# Nanobody recognition of an Acidimicrobiia acyltransferase

The site on this acyltransferase from an Acidimicrobiia bacterium is mostly loops, where methionine, leucine and tryptophan lie among polar and charged groups. A binder has to cover the greasy side chains without leaving their polar neighbors short of partners.

Target sequence: MVTRPASCHPAVASTDVLWRERPADTLLHRLRAAAVRGLGEAVHISRRIACEAAAIGPSTRRGRRFGAMGEASVICFPPAAIFNERFIEIGDDTLVGPLVTLSVGMVADQQMLTPSVLRIGNRCVIGRASAIVAHLSIDIGDDVWTGHHVYITDQNHDVRDVTVPIGRQWMTERPVSIGEGSWLGHGVVVLPGARLGRHVVIGANSVVSGEIPDYSLAAGNPARIIRSHAPE

Starting nanobody: QVQLQESGGGLVQAGGSLRLSCAASGTTFDILLAGWYRQAPGKEREFVATIRIDDVTIYADSVKGRFTISRDNAKNTVYLQMNSLKPEDTAVYYCAVRFDYPPYQIYWGQGTQVTVSS

The predicted pose of the binder on its target:
């Protein structure tokens, strides 16, 4: 068995490089093409149905494992990693995109001292392939929306003990908070100790680690406050 | 080695007050998060209150307005002021502390009995 490069092409991809250009049997070719299209449509329909059925909501078995999950909230299938849900609270009307990590602690069934560690408010949107990784406290206010691939954490590694690999030494966790009505652009990274105010905008691919006042636009790596849109 | 010494438990009449203390020794690390849990006979251990290094507090609904958690960093000590005590508050109270090192290590006290008589 030879390993061919992965491709959509056995069923026809974007190119015809592996297919003959001149059909030898026109009726048979048309019947095969129709069958291939029909199979493709069935696959898309089946995937959509599976994703809707497997979504996590407050009344589903997995949703009831959360410390709280409010009305009309949904975590799209498939999730990436979701564990220690009993320490995660999600408000009402919040959408968590597919491939999102929502995690508390380092391992499954880890004990935590507070009843909640990760809190996501009402009417939030957490973009696909984002990760929110909490160890002490991450608070996301109401009406916070993110782009895709956003990373939020309250933990980092220490470097001060040069006799220990960095991956095996830990800094003190520092709480993270993101005030209501804020927008985090695609690819934003929120580092331990970040305190974002209300109605804050963080530009795409920025790295934020400090305090961002209410009604601020910040961007860059490290993020800097560019301007304020505070009402007068 | 880290040791947690709890004190302040005992017998008290309903409506009375007690103050629990939890003193940490044997470490130079700061308390990140500390709290109190309680366990009545035949029941599971339940959350009472926590205090975070930045003084953010969380209370169980059953004790809000009656109990106050606080800390004294100089003494590495956590307190639970329990007022307006009810017979339902009768339990063994456990202090729990998480320091900033080692990571993920929770230290538990031995427990102190609180009995509220009617």
């Amino acid at each position: 068995m030879v390993t061919r490069p992965a491709s959509c092409h056995p069923a026809v991809a974007s190119t015809d490089v592996l297919w003959r250009e001149r059909p030898a049997d026109t009726l048979l070719h048309r019947l095969r093409a129709a069958a291939v299209r029909g199979l493709g449509e069935a696959v898309h329909i089946s995937r959509r149905i599976a994703c809707e059925a497997a979504a996590i909501g407050p009344s589903t078995r997995r949703g009831r494992r959360f410390g709280a999950m409010g009305e009309a909230s949904v975590i799209c299938f498939p999730p990436a990693a979701i564990f220690n849900e009993r320490f995660i609270e999600i408000g009402d009307d919040t959408l968590v995109g597919p491939l999102v990590t929502l995690s508390v602690g380092m391992v499954a069934d880890q004990q935590m001292l507070t009843p909640s560690v990760l809190r996501i408010g009402n009417r939030c949107v957490i973009g696909r392939a984002s990760a929110i990784v909490a160890h002490l406290s991450i608070d996301i206010g109401d009406d916070v929306w993110t782009g895709h691939h956003v990373y939020i954490t309250d933990q980092n590694h220490d470097v001060r003990d040069v006799t220990v690999p960095i991956g095996r030494q830990w800094m003190t966790e520092r709480p993270v908070s993101i005030g209501e009505g804020s927008w985090l652009g695609h690819g934003v990274v929120v580092l331990p100790g970040a305190r974002l105010g209300r109605h804050v905008v963080i530009g795409a691919n920025s790295v934020v680690s400090g305090e961002i006042p209410d009604y601020s636009l910040a961007a860059g790596n490290p993020a800097r406050i560019i301007r304020s849109h505070a009402p007068e | 080695q880290v040791q947690l010494q709890e004190s302040g438990g005992g017998l008290v009449q309903a409506g009375g007050s007690l103050r629990l203390s939890c003193a940490a020794s044997g470490t130079t690390f700061d308390i990140l998060l500390a709290g109190w849990y309680r366990q009545a006979p035949g029941k599971e251990r339940e959350f009472v209150a926590t205090i975070r290094i930045d003084d953010v507090t969380i209370y169980a609904d059953s004790v809000k307005g009656r109990f106050t958690i606080s800390r004294d960093n100089a003494k590495n000590t956590v307190y639970l002021q329990m007022n307006s005590l009810k017979p339902e508050d009768t339990a063994v109270y456990y202090c729990a502390v998480r320091f900033d090192y080692p990571p993920y290590q929770i230290y538990w006290g031995q427990g102190t009995q609180v009995t509220v008589s009617s």

Nothing here has been made or assayed, so all structures and outcomes are computed. Numbering is sequential along each chain and follows no antibody scheme. Each design is built on and compared with the working design, the best so far.

## CDR3 and the edge of CDR2

The first design carries p.Ile106Tyr in CDR3 and is predicted to bind worse. The binder's isoleucine rests against target Gln111 and Leu113; tyrosine keeps both and adds Met112. The extra contact brings no benefit, perhaps because a large ring fits here less well than a compact aliphatic group.

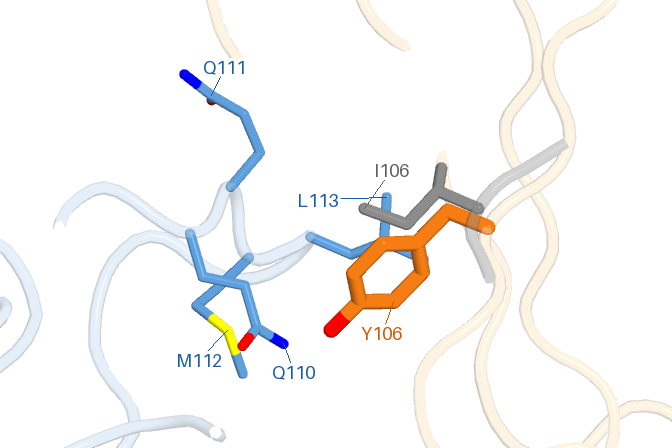
Close-up of p.Ile106Tyr by target Gln111, Met112 and Leu113, with the old side chain gray, the new one orange and target residues blue. The close-ups each come from a single predicted structure, whose polar contacts are dashed; some don't hold up in repeat predictions, and the text doesn't count them.

With p.Arg98Thr and p.Asp100Glu together in CDR3, predicted affinity falls. Binder Arg98 forms a salt bridge with target Glu173, whereas threonine only leans on Leu113. Either acid at position 100 contacts target Thr172. The lost charge pair is a plausible cause, though the mutations are not separated.

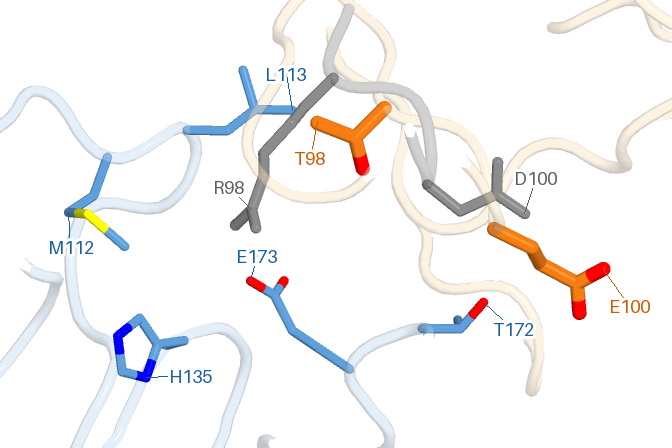
Close-up of p.Arg98Thr and p.Asp100Glu near target Leu113, Thr172 and Glu173.

Combining p.Asp54Met in CDR2 with p.Pro103Trp and p.Tyr104Met in CDR3 is predicted to be severely damaging. Originally, Asp54 grazes target Pro175, Pro103 lies against Trp170, and Tyr104 contacts Met106 and Gln110 while hydrogen-bonding to His135 and Gln155. The variant has no reliable placement, so its contacts cannot be read.

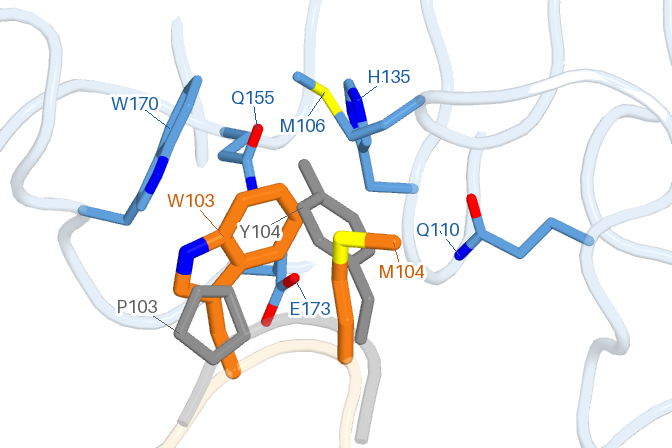
Close-up of p.Pro103Trp and p.Tyr104Met near target Met106, His135, Gln155 and Trp170.

On its own, p.Asp54Ile gives a far poorer predicted binder, again without a dependable pose. The aspartate's faint contact with target Pro175 does not explain so large an effect. Its charge or its influence on the shape of CDR2 may matter.

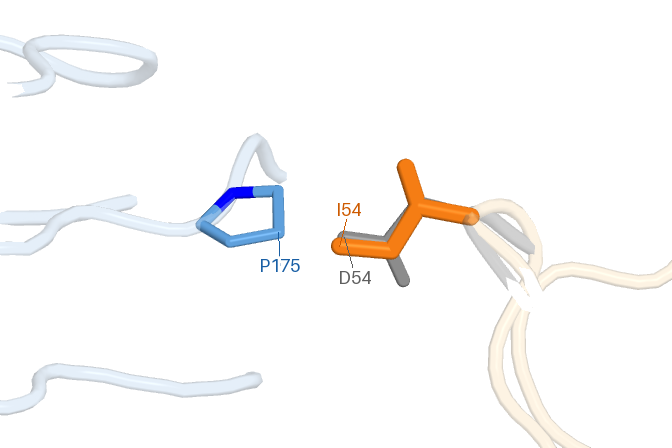
Close-up of p.Asp54Ile by target Pro175, with the variant laid onto the earlier design's pose.

The CDR3 mutation p.Asp100Gln is predicted to be advantageous, and it enters the working design. Both side chains sit against target Thr172, so the contacts show no clear cause. Removing a negative charge near target Glu173 may help, and an amide can donate hydrogen bonds as well as accept them.

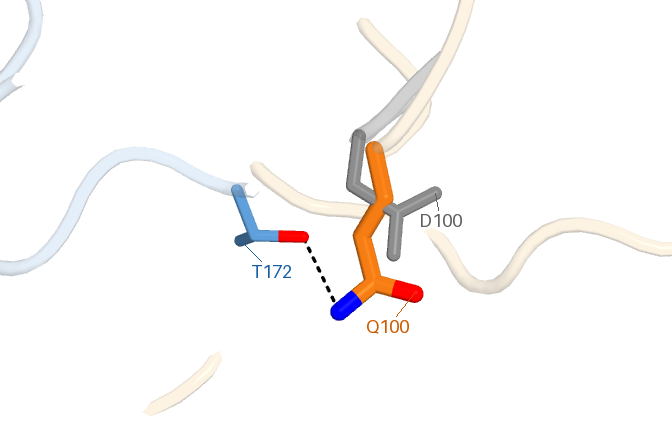
Close-up of p.Asp100Gln beside target Thr172.

## The loops around target Met106 and Leu113

A design pairing p.Thr50Ser in CDR2 with p.Tyr104Ile in CDR3 is predicted to bind better, and both are carried forward. Threonine packs against target Thr114, while serine only brushes it and Leu113. Isoleucine gives up the tyrosine's contact with target His135 and hydrogen bond to Gln155, settling on Met106 and Gln110. Binder Arg98 gains a hydrogen bond to the backbone of target His135. The smaller side chains may let the surfaces seat differently, but neither can be credited alone.

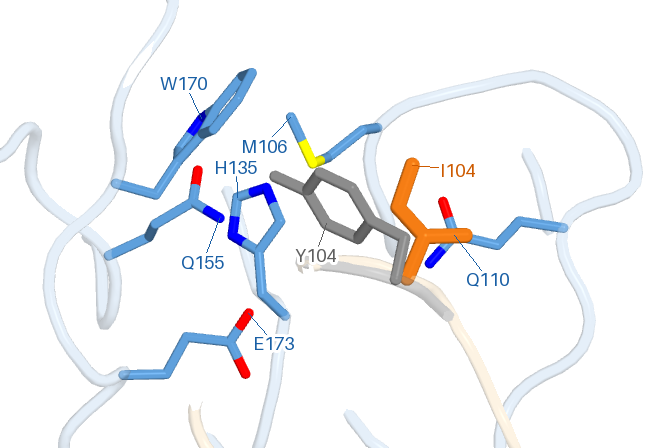
Close-up of p.Tyr104Ile among target Met106, Gln110, His135 and Gln155.

Adding p.Ser50Arg and p.Asp54Glu in CDR2 makes the nanobody much less likely to bind, by the model, and no trustworthy pose emerges. Arginine may be too large for the serine's place by target Leu113 and Thr114. In the working design, Asp54 now forms a salt bridge with target Arg195, which a longer acid might not reproduce.

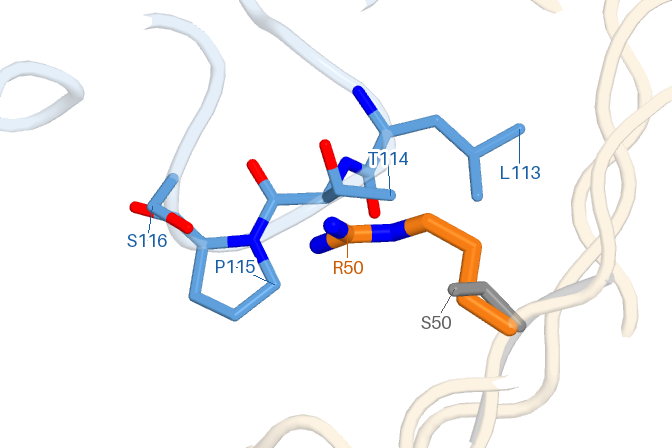
Close-up of p.Ser50Arg near target Leu113, Thr114 and Pro115, with the variant laid onto the earlier design's pose.

Predicted affinity rises with p.Leu33Val in CDR1, p.Ile58Asn in CDR2 and p.Ile106Val in CDR3, which all join the working design. Val33 keeps target Leu113 and Thr114 but releases Leu136, and Val106 keeps Gln111 and Leu113 but releases Met112. Asn58 meets target Pro115, where isoleucine had no stable partner.

Elsewhere, binder Ser50 and Arg52 close onto target Thr114 and Asp30 hydrogen-bonds to Thr172, while Tyr37 loses its bond to the Leu113 backbone. Trimming the side chains may permit a snugger fit, although their individual shares are unknown.

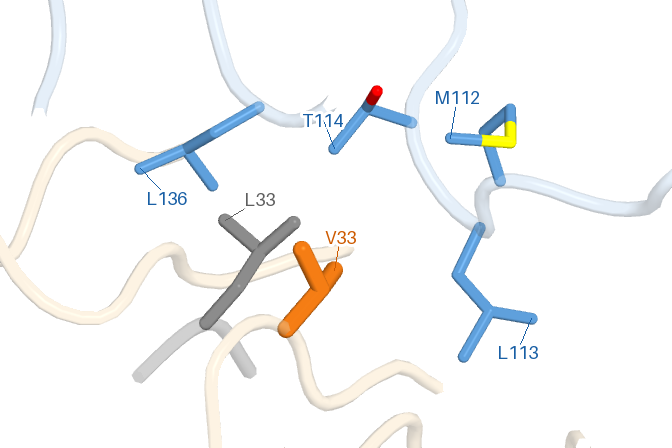
Close-up of p.Leu33Val near target Leu113, Thr114 and Leu136.

The single CDR3 mutation p.Ile104Pro yields a poorer predicted binder. Isoleucine spans target Met106, Val107 and Gln110, but proline reaches only Met106. Binder Pro103 also loses target Met106, and Asp30 its bond to Thr172. Proline probably covers too little of the patch and may distort the loop.

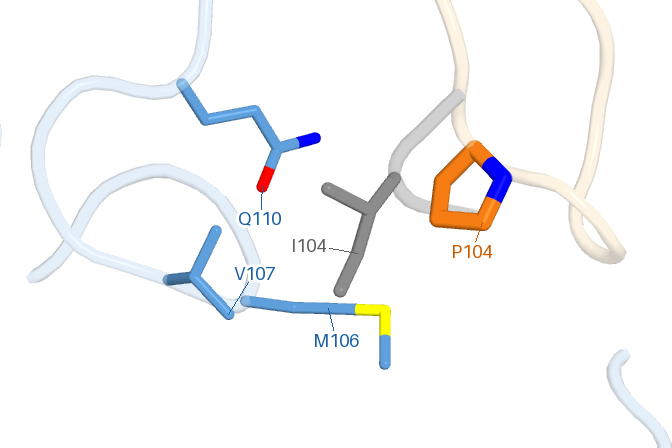
Close-up of p.Ile104Pro by target Met106, Val107 and Gln110.

## Contacts with target Thr114 and Thr172

A design with p.Ser50Thr and p.Asp55Gly in CDR2 and p.Gln100Asp in CDR3 is predicted to bind worse. By this stage, binder Gln100 hydrogen-bonds to target Thr172 and the Trp170 backbone and lies against Met171; the shorter aspartate retains only Thr172. Thr50 adds target Leu113, but binder Val33 and Arg52 come away from Thr114. Position 55 has no lasting contact either way. The result agrees with the earlier preference for glutamine, without isolating it.

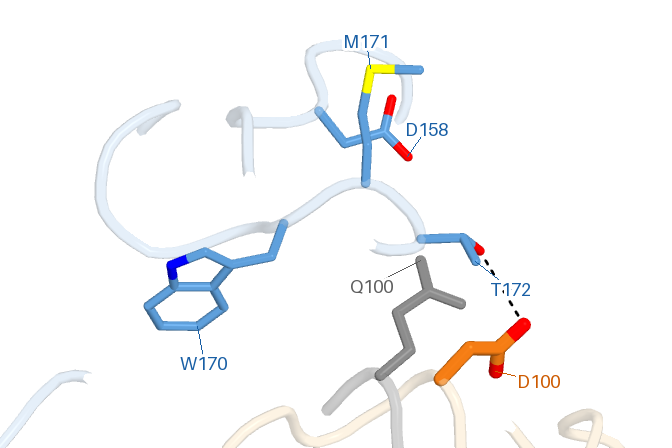
Close-up of p.Gln100Asp near target Trp170, Met171 and Thr172.

Under p.Asp30Glu in CDR1 and p.Ser50Asp in CDR2, predicted affinity falls sharply. Glu30 preserves the hydrogen bond to target Thr172, and Asp50 adds one to Thr114, which serine merely touches. However, binder Val33 and Arg52 lose Thr114, and Gln100 loses its bond to Thr172. Enclosing a carboxylate at position 50 may cost more in lost hydration than the new bond repays.

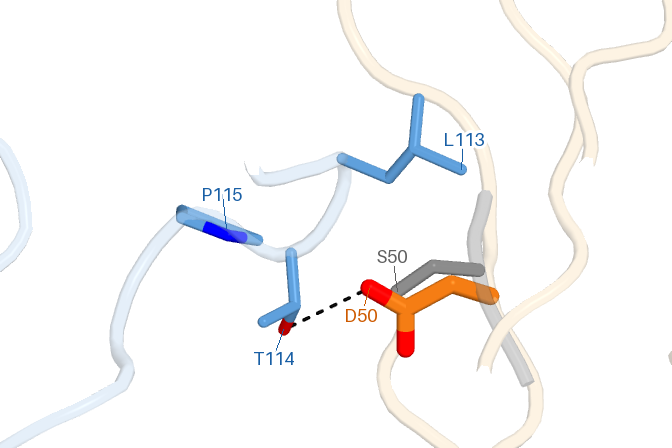
Close-up of p.Ser50Asp beside target Leu113, Thr114 and Pro115.

## CDR1 and CDR3 side chains across the site

Together, p.Val33Leu in CDR1 and p.Arg98Trp in CDR3 are predicted to be highly damaging, and the complex cannot be placed with confidence. Val33 had been resting on target Leu113 and Thr114. Leucine occupies that position in earlier, well-placed designs, so suspicion falls more on the bulky tryptophan, which cannot replace arginine's salt bridge to target Glu173 and may forfeit its bond to the His135 backbone.

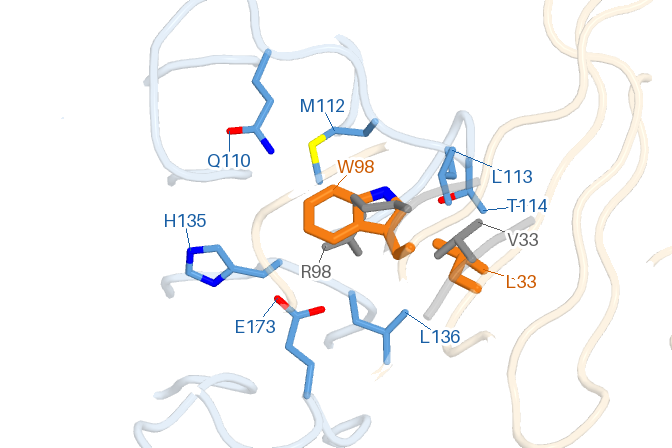
Close-up of p.Val33Leu and p.Arg98Trp near target Leu113, Thr114, His135 and Glu173.

The CDR3 pair p.Tyr101Leu and p.Ile104Lys is predicted to bind far worse. Tyrosine lies against target Trp170, whereas leucine only skims it and Met171. Lysine keeps target Met106 but drops Val107 and Gln110, and binder Gln100 loses its bond to the Trp170 backbone. Losing aromatic packing and putting charge on a greasy patch could both contribute.

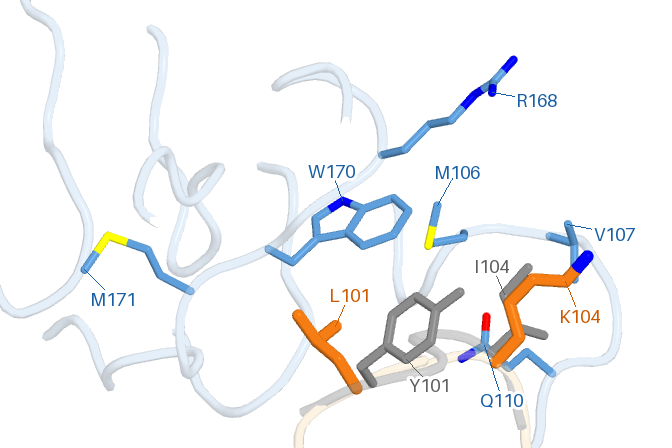
Close-up of p.Tyr101Leu and p.Ile104Lys near target Met106, Val107, Gln110 and Trp170.

With p.Val33Ile in CDR1 and p.Ile53Val in CDR2, the design is far less likely to bind, by the model. Ile33 holds target Leu113 but trades Thr114 for Leu136, and Val53 packs against Thr172, which isoleucine only grazes. Binder Ser50 and Arg52 leave target Thr114, and Asn58 leaves Pro115. These small changes appear to shift CDR2 off that loop, though either could be responsible.

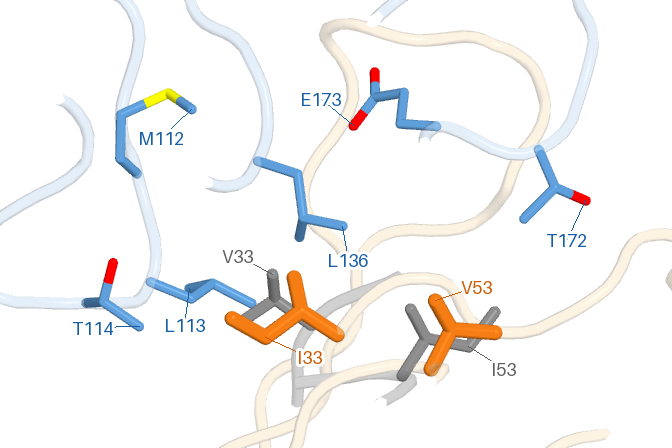
Close-up of p.Val33Ile and p.Ile53Val near target Leu113, Thr114, Leu136 and Thr172.

## The complete interface

The best design overall carries p.Leu33Val, p.Thr50Ser, p.Ile58Asn, p.Asp100Gln, p.Tyr104Ile and p.Ile106Val. It is predicted to bind far better than the starting nanobody, with a confidently modelled interface.

Final nanobody: QVQLQESGGGLVQAGGSLRLSCAASGTTFDILVAGWYRQAPGKEREFVASIRIDDVTNYADSVKGRFTISRDNAKNTVYLQMNSLKPEDTAVYYCAVRFQYPPIQVYWGQGTQVTVSS

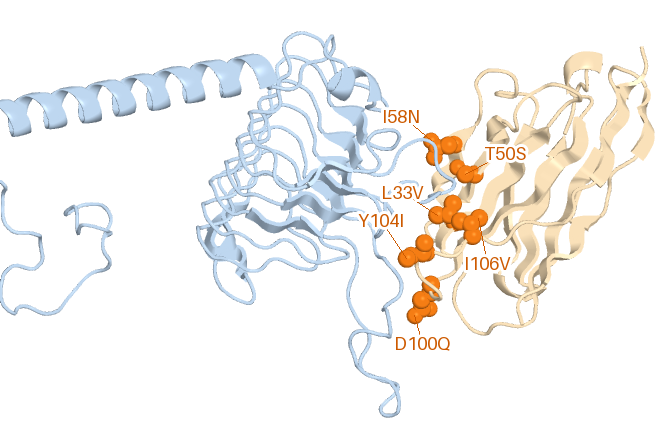
The whole final complex, with the target pale blue, the binder pale orange and side chains that differ from the start as orange spheres.

The predictions favor close nonpolar packing around target Leu113, supplied by binder Val33, Tyr37, Ala96, Val106 and Trp108. Next to it, Ser50 and Arg52 meet target Thr114, while Phe47 and Asn58 cover Pro115. Compact side chains fare best at binder positions 33, 50 and 106, though much of that evidence comes from combined mutations.

In CDR3, the predictions favor a branched hydrophobe at 104 over target Met106 and Val107, with Tyr101 and Pro103 against Trp170. The preferred polar partners are arginine at 98, for target Glu173 and the His135 backbone, and a neutral amide at 100, for Thr172 and the Trp170 backbone.

The modelled results argue against tyrosine at binder position 106, proline or lysine at 104, charge at 50, and replacing Arg98. They also favor leaving Asp54 alone, since every design that changes it loses a reliable pose. An added contact or hydrogen bond is a poor guide when it comes at the expense of the surrounding fit.